# Designing a nanobody against ubiquitin-related modifier 1

The target is a ubiquitin-related modifier 1 homolog from Ecdysozoa.

Target sequence: MCDISLEFAGGAELLFESRKKQSVSLPPQDRPWTIDLLVKWLAKNLLKGNPEMFIHADGSGVRPGILVLINEIDWELLGGKDYRIQNNDSILFVSTLHGG

Starting nanobody, numbered sequentially along the chain: QVQLQESGGGLVQAGGSLRLSCAASGRTFSINAMGWFRQAPGTEREFVAAIDWRTGPVYYADSVKGRFTISIDKAKNTVYLQMNSLKPEDTAVYYCAALVARSIPGRSIYWGQGTQVTVSS

Folding the sequences together gives this model.
């Protein structure tokens, strides 16, 4: 069972029916949930509109210009898209003008 | 601006131990988190461990969990990586990384120059 808190900011919430914060119970699966898998799941299950506004063009991770914070830590310090999600993690996606 | 200096690398037999240190220096910065990455020849840099500097939670890659321990000394602005039960596959250049407080996340990560760890069988 993996229950997480999702937050969207900086315009990213517009891709998710303008809901800035929501709790999600990730379905059980054989593989551990990573950020990469979460992003694909979000694009398939919650995202409204063009997935390329959220997912990287190669289908792995977020597009440039979206920052990901895991428990208030920039995901790149924690291994980026390969970070293994833990129960009660708080994950924030921020769309930025700088792409960084 | 933050500068990071790793130390403690070297050659060690399989099953042995090493302790890496990384000291952060520079003008007034608030460190949010620090961590360790490694890169073996012909591979991408991979995450090893990180610690939330402010509140203390630690994070480990599955491949090192139970063998490596990350810790900090806030007074010295230093992060440590205690590496036990070393395996040849742990051979890599180990890099220190620091997330420093900024108004825009992701643009605050500073990297050290790396220290070589070689584990012989």
């Amino acid at each position: 069972m993996c229950d997480i808190s999702l937050e969207f900011a900086g315009g990213a919430e517009l891709l998710f029916e303008s809901r800035k914060k929501q709790s999600v119970s990730l379905p059980p699966q054989d593989r551990p949930w990573t950020i990469d898998l979460l992003v694909k799941w979000l694009a398939k299950n919650l995202l409204k509109g063009n997935p390329e506004m959220f997912i990287h063009a190669d289908g792995s991770g977020v597009r440039p210009g979206i920052l990901v914070l895991i428990n208030e830590i920039d995901w790149e310090l924690l291994g980026g898209k390969d970070y293994r999600i833990q129960n009660n993690d708080s994950i924030l996606f921020v769309s930025t003008l700088h792409g960084g | 601006q933050v500068q990071l200096q790793e130390s403690g690398g070297g050659l060690v037999q399989a099953g042995g131990s090493l302790r890496l240190s990384c000291a952060a220096s520079g003008r007034t910065f608030s460190i949010n988190a620090m961590g360790w990455f490694r890169q073996a020849p012909g591979t991408e840099r991979e995450f090893v461990a990180a610690i939330d500097w402010r509140t203390g939670p630690v994070y480990y890659a599955d491949s090192v969990k139970g063998r490596f321990t990350i810790s900090i000394d806030k007074a010295k602005n230093t992060v440590y990586l205690q590496m036990n039960s070393l395996k040849p596959e742990d051979t890599a250049v180990y890099y220190c990384a620091a997330l420093v407080a900024r108004s825009i996340p992701g643009r605050s990560i500073y990297w050290g120059q790396g220290t070589q760890v070689t584990v012989s069988s």

Every structure and every effect on binding described here is a computed estimate, and none has been measured.

## The CDR1 and CDR2 surface

The first step mutates the starting nanobody, our initial reference, with Gly35→Asn/Ile104→Glu. Gly35 in CDR1 grazes target Leu77, while Ile104 in CDR3 has no stable contact with the target. Would this variant be predicted to bind better or worse than the reference?

Far worse. It has no reliable modelled placement on the target, and the starting design stays. A polar side chain may crowd Leu77 where glycine leaves room, but the new charge at 104 could also be responsible.

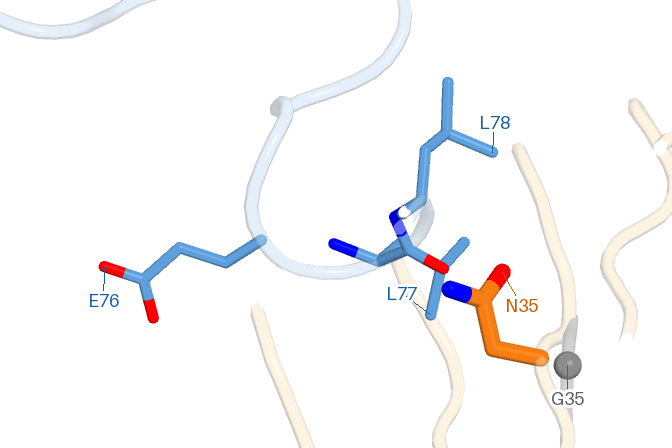
Gly35→Asn laid onto the earlier pose near target Glu76, Leu77 and Leu78, with the old side chain gray, the new one orange and target residues blue. Only one of the repeated predictions is pictured each time, with dashes for its possible hydrogen bonds; the discussion ignores those that don't recur across predictions.

Pro57→Arg changes a CDR2 residue that makes no lasting contact with the target. Which better describes the predicted variant: a stronger binder than the reference, or a weaker one?

A stronger binder, and it becomes the reference. Arg57 forms a hydrogen bond with target Gln86 and a salt bridge with target Asp89. Its long, positively charged side chain probably helps by reaching polar partners that proline cannot.

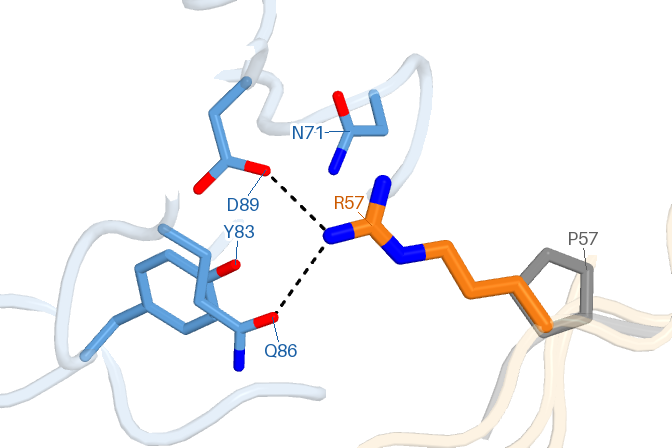
Pro57→Arg with target Asn71, Tyr83, Gln86 and Asp89.

Nearby in CDR2, Arg54 forms a salt bridge with target Glu72. What is Arg54→Lys likely to do to binding?

Likely nothing, so Arg54 stays. Lysine keeps the positive charge but has no consistent contact with the target. The salt bridge apparently contributes little, perhaps because water competes well for these charged groups.

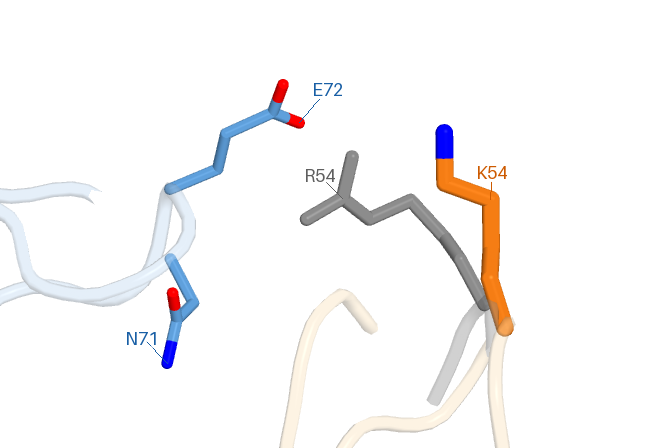
Arg54→Lys with target Asn71 and Glu72.

The next step is Ala33→Asn/Ile104→Met. Ala33 in CDR1 rests against target Ile73, and Ile104 has no regular partner on the target. Should we expect better or worse binding than with the reference?

Much worse, with no dependable predicted arrangement of the two proteins. The reference is unchanged. Asparagine is larger and more polar than alanine and may fit poorly against Ile73, though its effect cannot be separated from that of Met104.

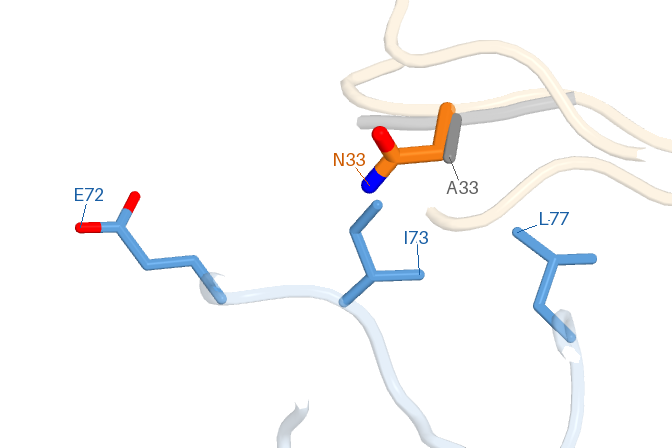
Ala33→Asn with target Glu72, Ile73 and Leu77.

Tyr59 in CDR2 hydrogen-bonds to target Asn71 and lies against target Ile73, Leu78 and Tyr83. Does Tyr59→Glu give a stronger or a weaker predicted binder?

A far weaker one, for which the modelled complex is uncertain, so Tyr59 stays. Tyrosine offers a broad ring to hydrophobic neighbors and a hydroxyl to a polar one. Glutamate probably fails because it removes the ring and brings a charge to a largely nonpolar patch.

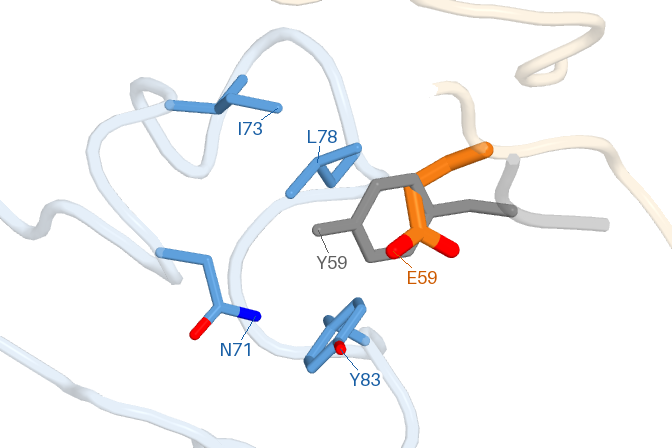
Tyr59→Glu with target Asn71, Ile73, Leu78 and Tyr83.

## CDR3 and the surface around target Asp74

In the current reference, Arg107 of CDR3 touches target Leu67 and makes a salt bridge with target Asp74. How is Arg107→Lys likely to affect binding?

Likely very little, and the reference stands. Lys107 holds no steady position against the target, so these contacts seem dispensable. This step alone leaves open whether a positive charge in the vicinity is enough.

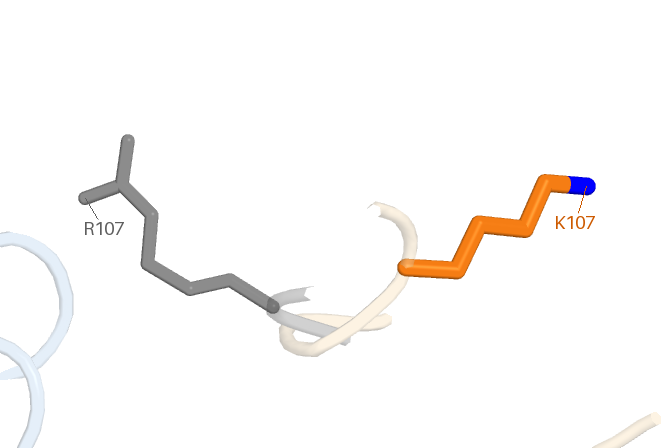
Arg107→Lys, with the old binder laid onto the new pose and no target residue close enough to be drawn.

Arg107→Thr replaces the same partner of target Leu67 and Asp74 with a short, neutral side chain. Would the predicted binding be better or worse than that of the reference?

Neither; it is about the same, and Arg107 is retained. Threonine also makes no persistent contact with the target. Together, the two substitutions suggest that this design needs neither the salt bridge nor the charge at 107.

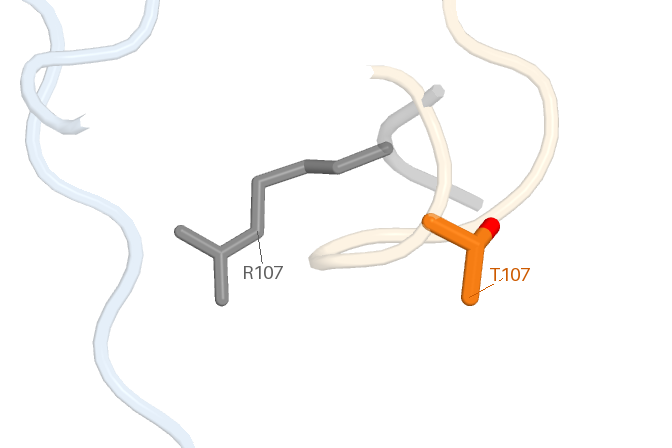
Arg107→Thr, with the old binder laid onto the new pose and no target residue near enough to show.

Asp52→Ile/Leu99→Met changes two neighbors of target Ile73. Asp52 meets it from CDR2, and Leu99 meets both it and target Asp74 from CDR3. Is the variant expected to be a stronger binder or a weaker one?

A much weaker one, and it is dropped. The new residues touch the same partners as the old, but binder Arg54 loses its salt bridge to target Glu72, and binder Tyr59 loses contact with Ile73. Either mutation may disturb the fit around Ile73, even though both new side chains are hydrophobic.

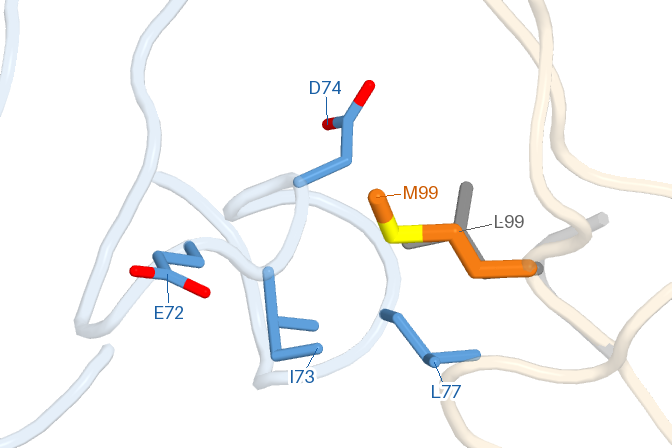
Leu99→Met with target Glu72, Ile73, Asp74 and Leu77.

## CDR1 beside target Glu72, Ile73 and Leu77

Ala33→Ser adds a hydroxyl to the small side chain that sits against target Ile73. What is it likely to do to binding?

Likely diminish it, so alanine stays. Ser33 still touches Ile73, and binder Asn32 gains a hydrogen bond to the backbone of target Glu72. That gain is evidently not enough, perhaps because a hydroxyl is costly to bury against a hydrocarbon side chain.

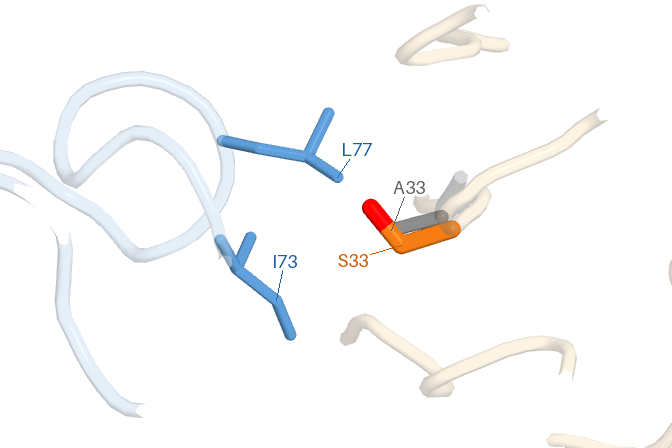
Ala33→Ser with target Ile73 and Leu77.

Asn32→Val/Ser108→Tyr alters a residue in CDR1 and another in CDR3, neither of which engages the target consistently in the reference. Would this variant be predicted to bind better or worse?

Better, and both mutations are carried into the new reference. Val32 just brushes target Glu72, while Tyr108 has no stable target contact, so the contacts do not explain the gain. Either residue might help shape the binder's loops, but neither can be credited alone.

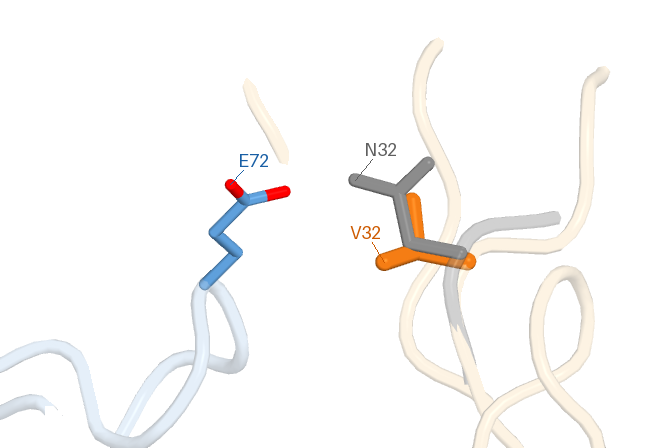
Asn32→Val with target Glu72.

Met34 in CDR1 makes only a glancing contact with target Leu77. Does Met34→Val make the predicted binding stronger or weaker?

Weaker, and Met34 is kept. Valine touches Leu77 just as lightly, so the contacts offer no explanation. This position usually points into a nanobody's core, where a shorter, branched residue might change the support beneath CDR1.

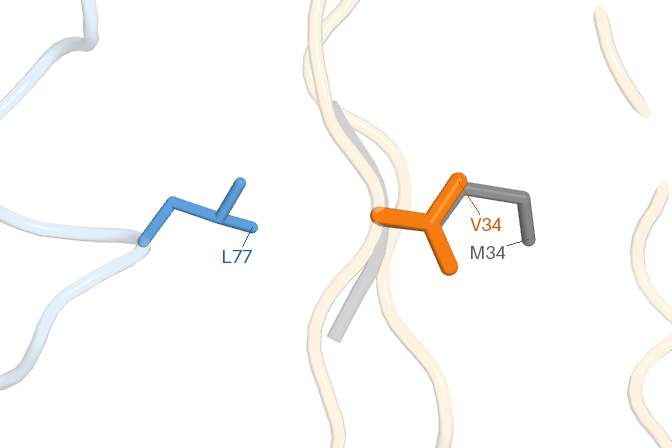
Met34→Val with target Leu77.

Val32→Arg puts a positive charge where valine skims target Glu72. What is the likely effect on binding?

It likely weakens it, and Val32 stays. Arg32 lies against Glu72, forms a salt bridge with it and hydrogen-bonds to its backbone. Meanwhile, binder Arg107 loses its own hydrogen bond to that backbone and its salt bridge with target Asp74.

The arginines may compete for space. Since replacing Arg107 made little difference earlier, however, its lost contacts are an incomplete explanation, and losing valine may itself matter.

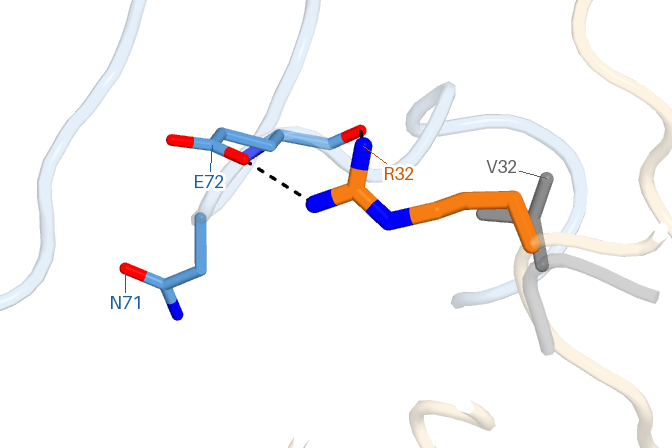
Val32→Arg with target Asn71 and Glu72.

Ala33→Val enlarges the side chain facing target Ile73 while keeping it nonpolar. Should this variant bind better or worse than the reference in the prediction?

Far worse. No convincing bound arrangement emerges, and Ala33 remains. Valine's branches probably need more room than is available. Taken with the serine result and, less directly, the asparagine one, this suggests a site that calls for something both small and nonpolar.

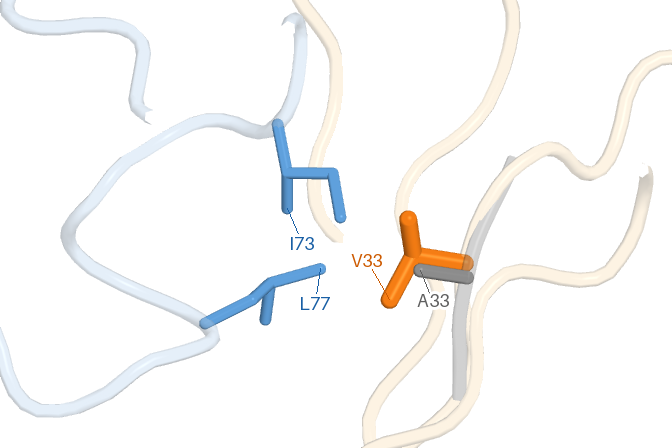
Ala33→Val with target Ile73 and Leu77.

## Target Leu77, Leu78 and their surroundings

Arg57→Met/Leu99→Val replaces the CDR2 partner of target Gln86 and Asp89, and shortens the CDR3 side chain that touches target Ile73 and Asp74. Which is the variant predicted to be, a stronger binder or a weaker one?

A far weaker one, whose position on the target is unresolved, so the reference holds. Methionine cannot reproduce arginine's salt bridge, and valine may fall short of Ile73. Both losses are plausible, and this step cannot divide the cost between them.

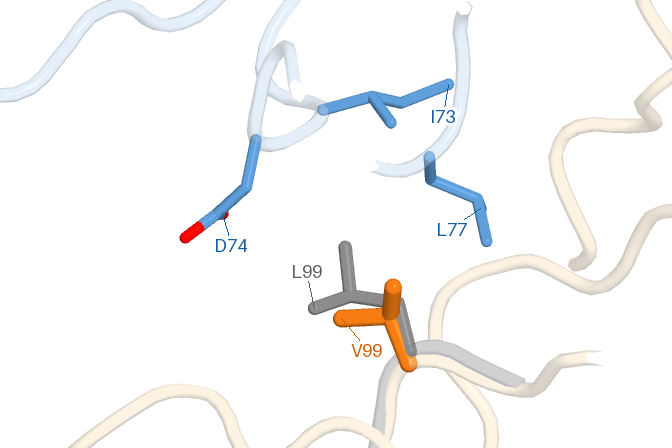
Leu99→Val laid onto the earlier pose near target Ile73, Asp74 and Leu77.

Ala50, at the start of CDR2, lightly touches target Leu77 and Leu78. What is Ala50→Glu likely to do to binding?

Likely diminish it greatly. The variant has no trustworthy modelled complex and is set aside. Glutamate would probably force both bulk and an unpaired charge against the leucines. A residue with only faint contacts can still matter by leaving room for the target.

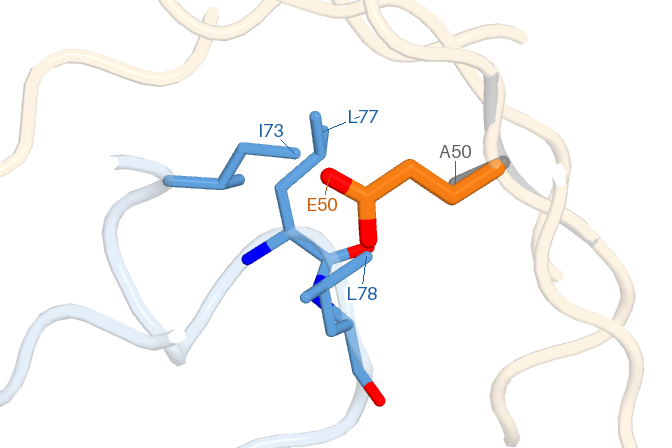
Ala50→Glu laid onto the earlier pose near target Ile73, Leu77 and Leu78.

Gly35→Thr/Tyr59→Trp enlarges two binder residues. Gly35 grazes target Leu77, while Tyr59 hydrogen-bonds to target Asn71 and covers target Ile73, Leu78 and Tyr83. Would we expect better or worse binding than with the reference?

Much worse, and neither mutation is kept. Thr35 presses against Leu77 and hydrogen-bonds to its backbone, and binder Leu99 now reaches Leu77 too. Trp59 retains the nonpolar contacts but hydrogen-bonds to Tyr83 instead of Asn71. The added bulk at either position may strain the fit, or the bond to Asn71 may be missed.

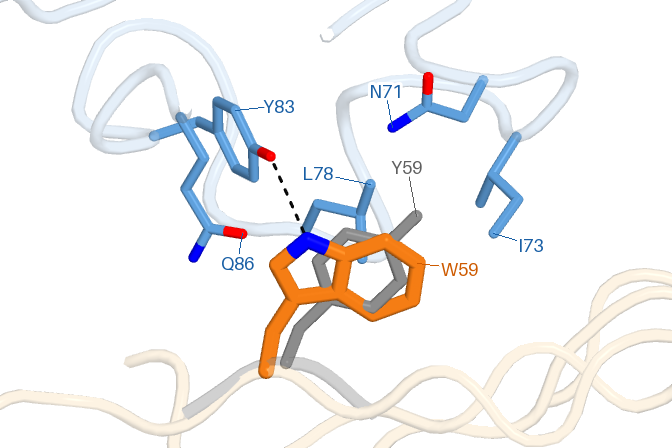
Tyr59→Trp with target Asn71, Ile73, Leu78, Tyr83 and Gln86.

Pro105→Leu/Gly106→Glu changes adjacent CDR3 residues, neither of which has a lasting target contact in the current reference. Is the predicted result a stronger binder or a weaker one?

Neither; it is expected to bind equivalently, and the reference stays. Leu105 brushes target Leu67, Val94 and Thr96, while Glu106 finds no steady partner. Binder Arg107 gains close contact with target Leu69 and Asp74, but binder Ile109 leaves target Glu76. This stretch of the loop seems able to exchange peripheral contacts with little net effect.

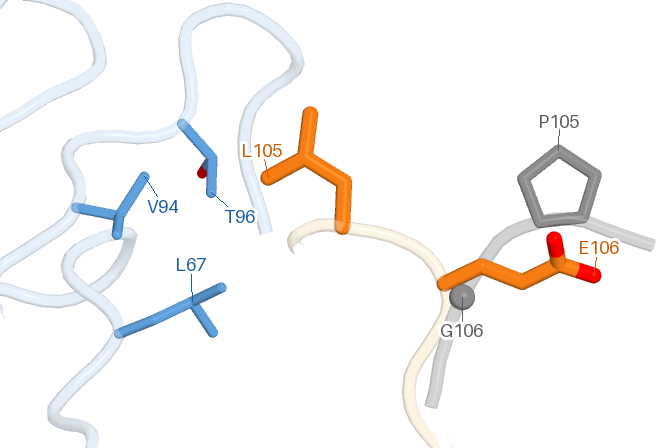
Pro105→Leu/Gly106→Glu near target Leu67, Val94 and Thr96, with the old binder laid onto the new pose.

Gly35→His/Leu99→Asp changes the glycine that skims target Leu77 and the leucine that lies against target Ile73 and Asp74. What is this pair likely to do to binding?

Likely weaken it sharply, so the reference is retained. His35 hydrogen-bonds to the backbone of Leu77, and His35, Asp99 and binder Ile109 all touch that leucine. Binder Arg57 gains a hydrogen bond to the backbone of target Asn87, and the backbone of binder Val58 gains one to target Gln86.

However, binder positions 52 and 99 lose Ile73, positions 99 and 107 lose Asp74, and Ile109 loses target Glu76. The interface appears to shift, perhaps because histidine is too bulky or because aspartate is repelled by Asp74.

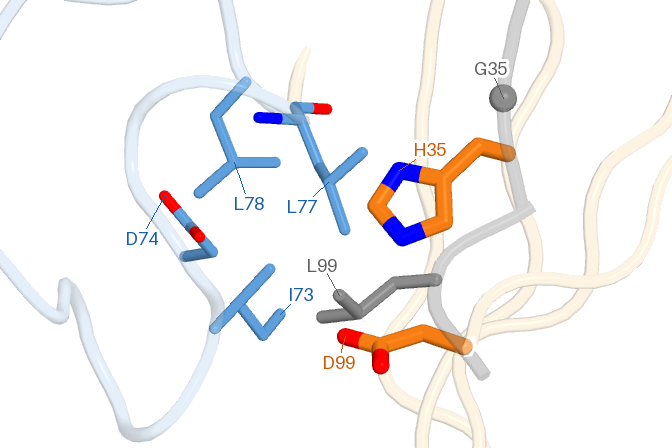
Gly35→His/Leu99→Asp with target Ile73, Asp74, Leu77 and Leu78.

## The interface as a whole

The best design carries Asn32→Val/Pro57→Arg/Ser108→Tyr. It is predicted to bind far better than the starting nanobody, and its interface is modelled with confidence.

Final sequence: QVQLQESGGGLVQAGGSLRLSCAASGRTFSIVAMGWFRQAPGTEREFVAAIDWRTGRVYYADSVKGRFTISIDKAKNTVYLQMNSLKPEDTAVYYCAALVARSIPGRYIYWGQGTQVTVSS

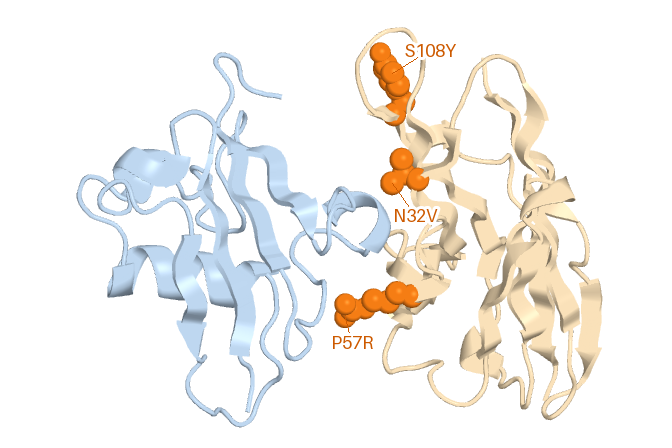
The final complex, with the target pale blue, the binder pale orange and the side chains that differ from the start as orange spheres.

The predictions favor a close fit around target Ile73, Leu77 and Leu78. Binder Ala33, Asp52, Tyr59 and Leu99 surround Ile73, while framework Phe37 and Phe47, which were never varied, cover the leucines. Position 33 prefers a small nonpolar side chain, position 50 a small uncharged one, and position 59 the ring and hydroxyl of tyrosine. Met34 is also worth keeping. Gly35, Asp52 and Leu99 look safest unchanged, although they were only mutated in pairs.

At the polar margin, the predictions favor arginine at binder position 57, reaching target Gln86 and Asp89. Val32 and Tyr108 are favored together, for reasons their contacts do not reveal. The salt bridges from binder Arg54 and Arg107 appear individually optional, while the one from binder Asp62 to target Arg84 is untested.

The predictions argue against adding bulk or charge beside the target's hydrophobic center. They also caution against choosing a mutation just because it adds a hydrogen bond or salt bridge, since several variants gain such contacts and are still expected to bind less well.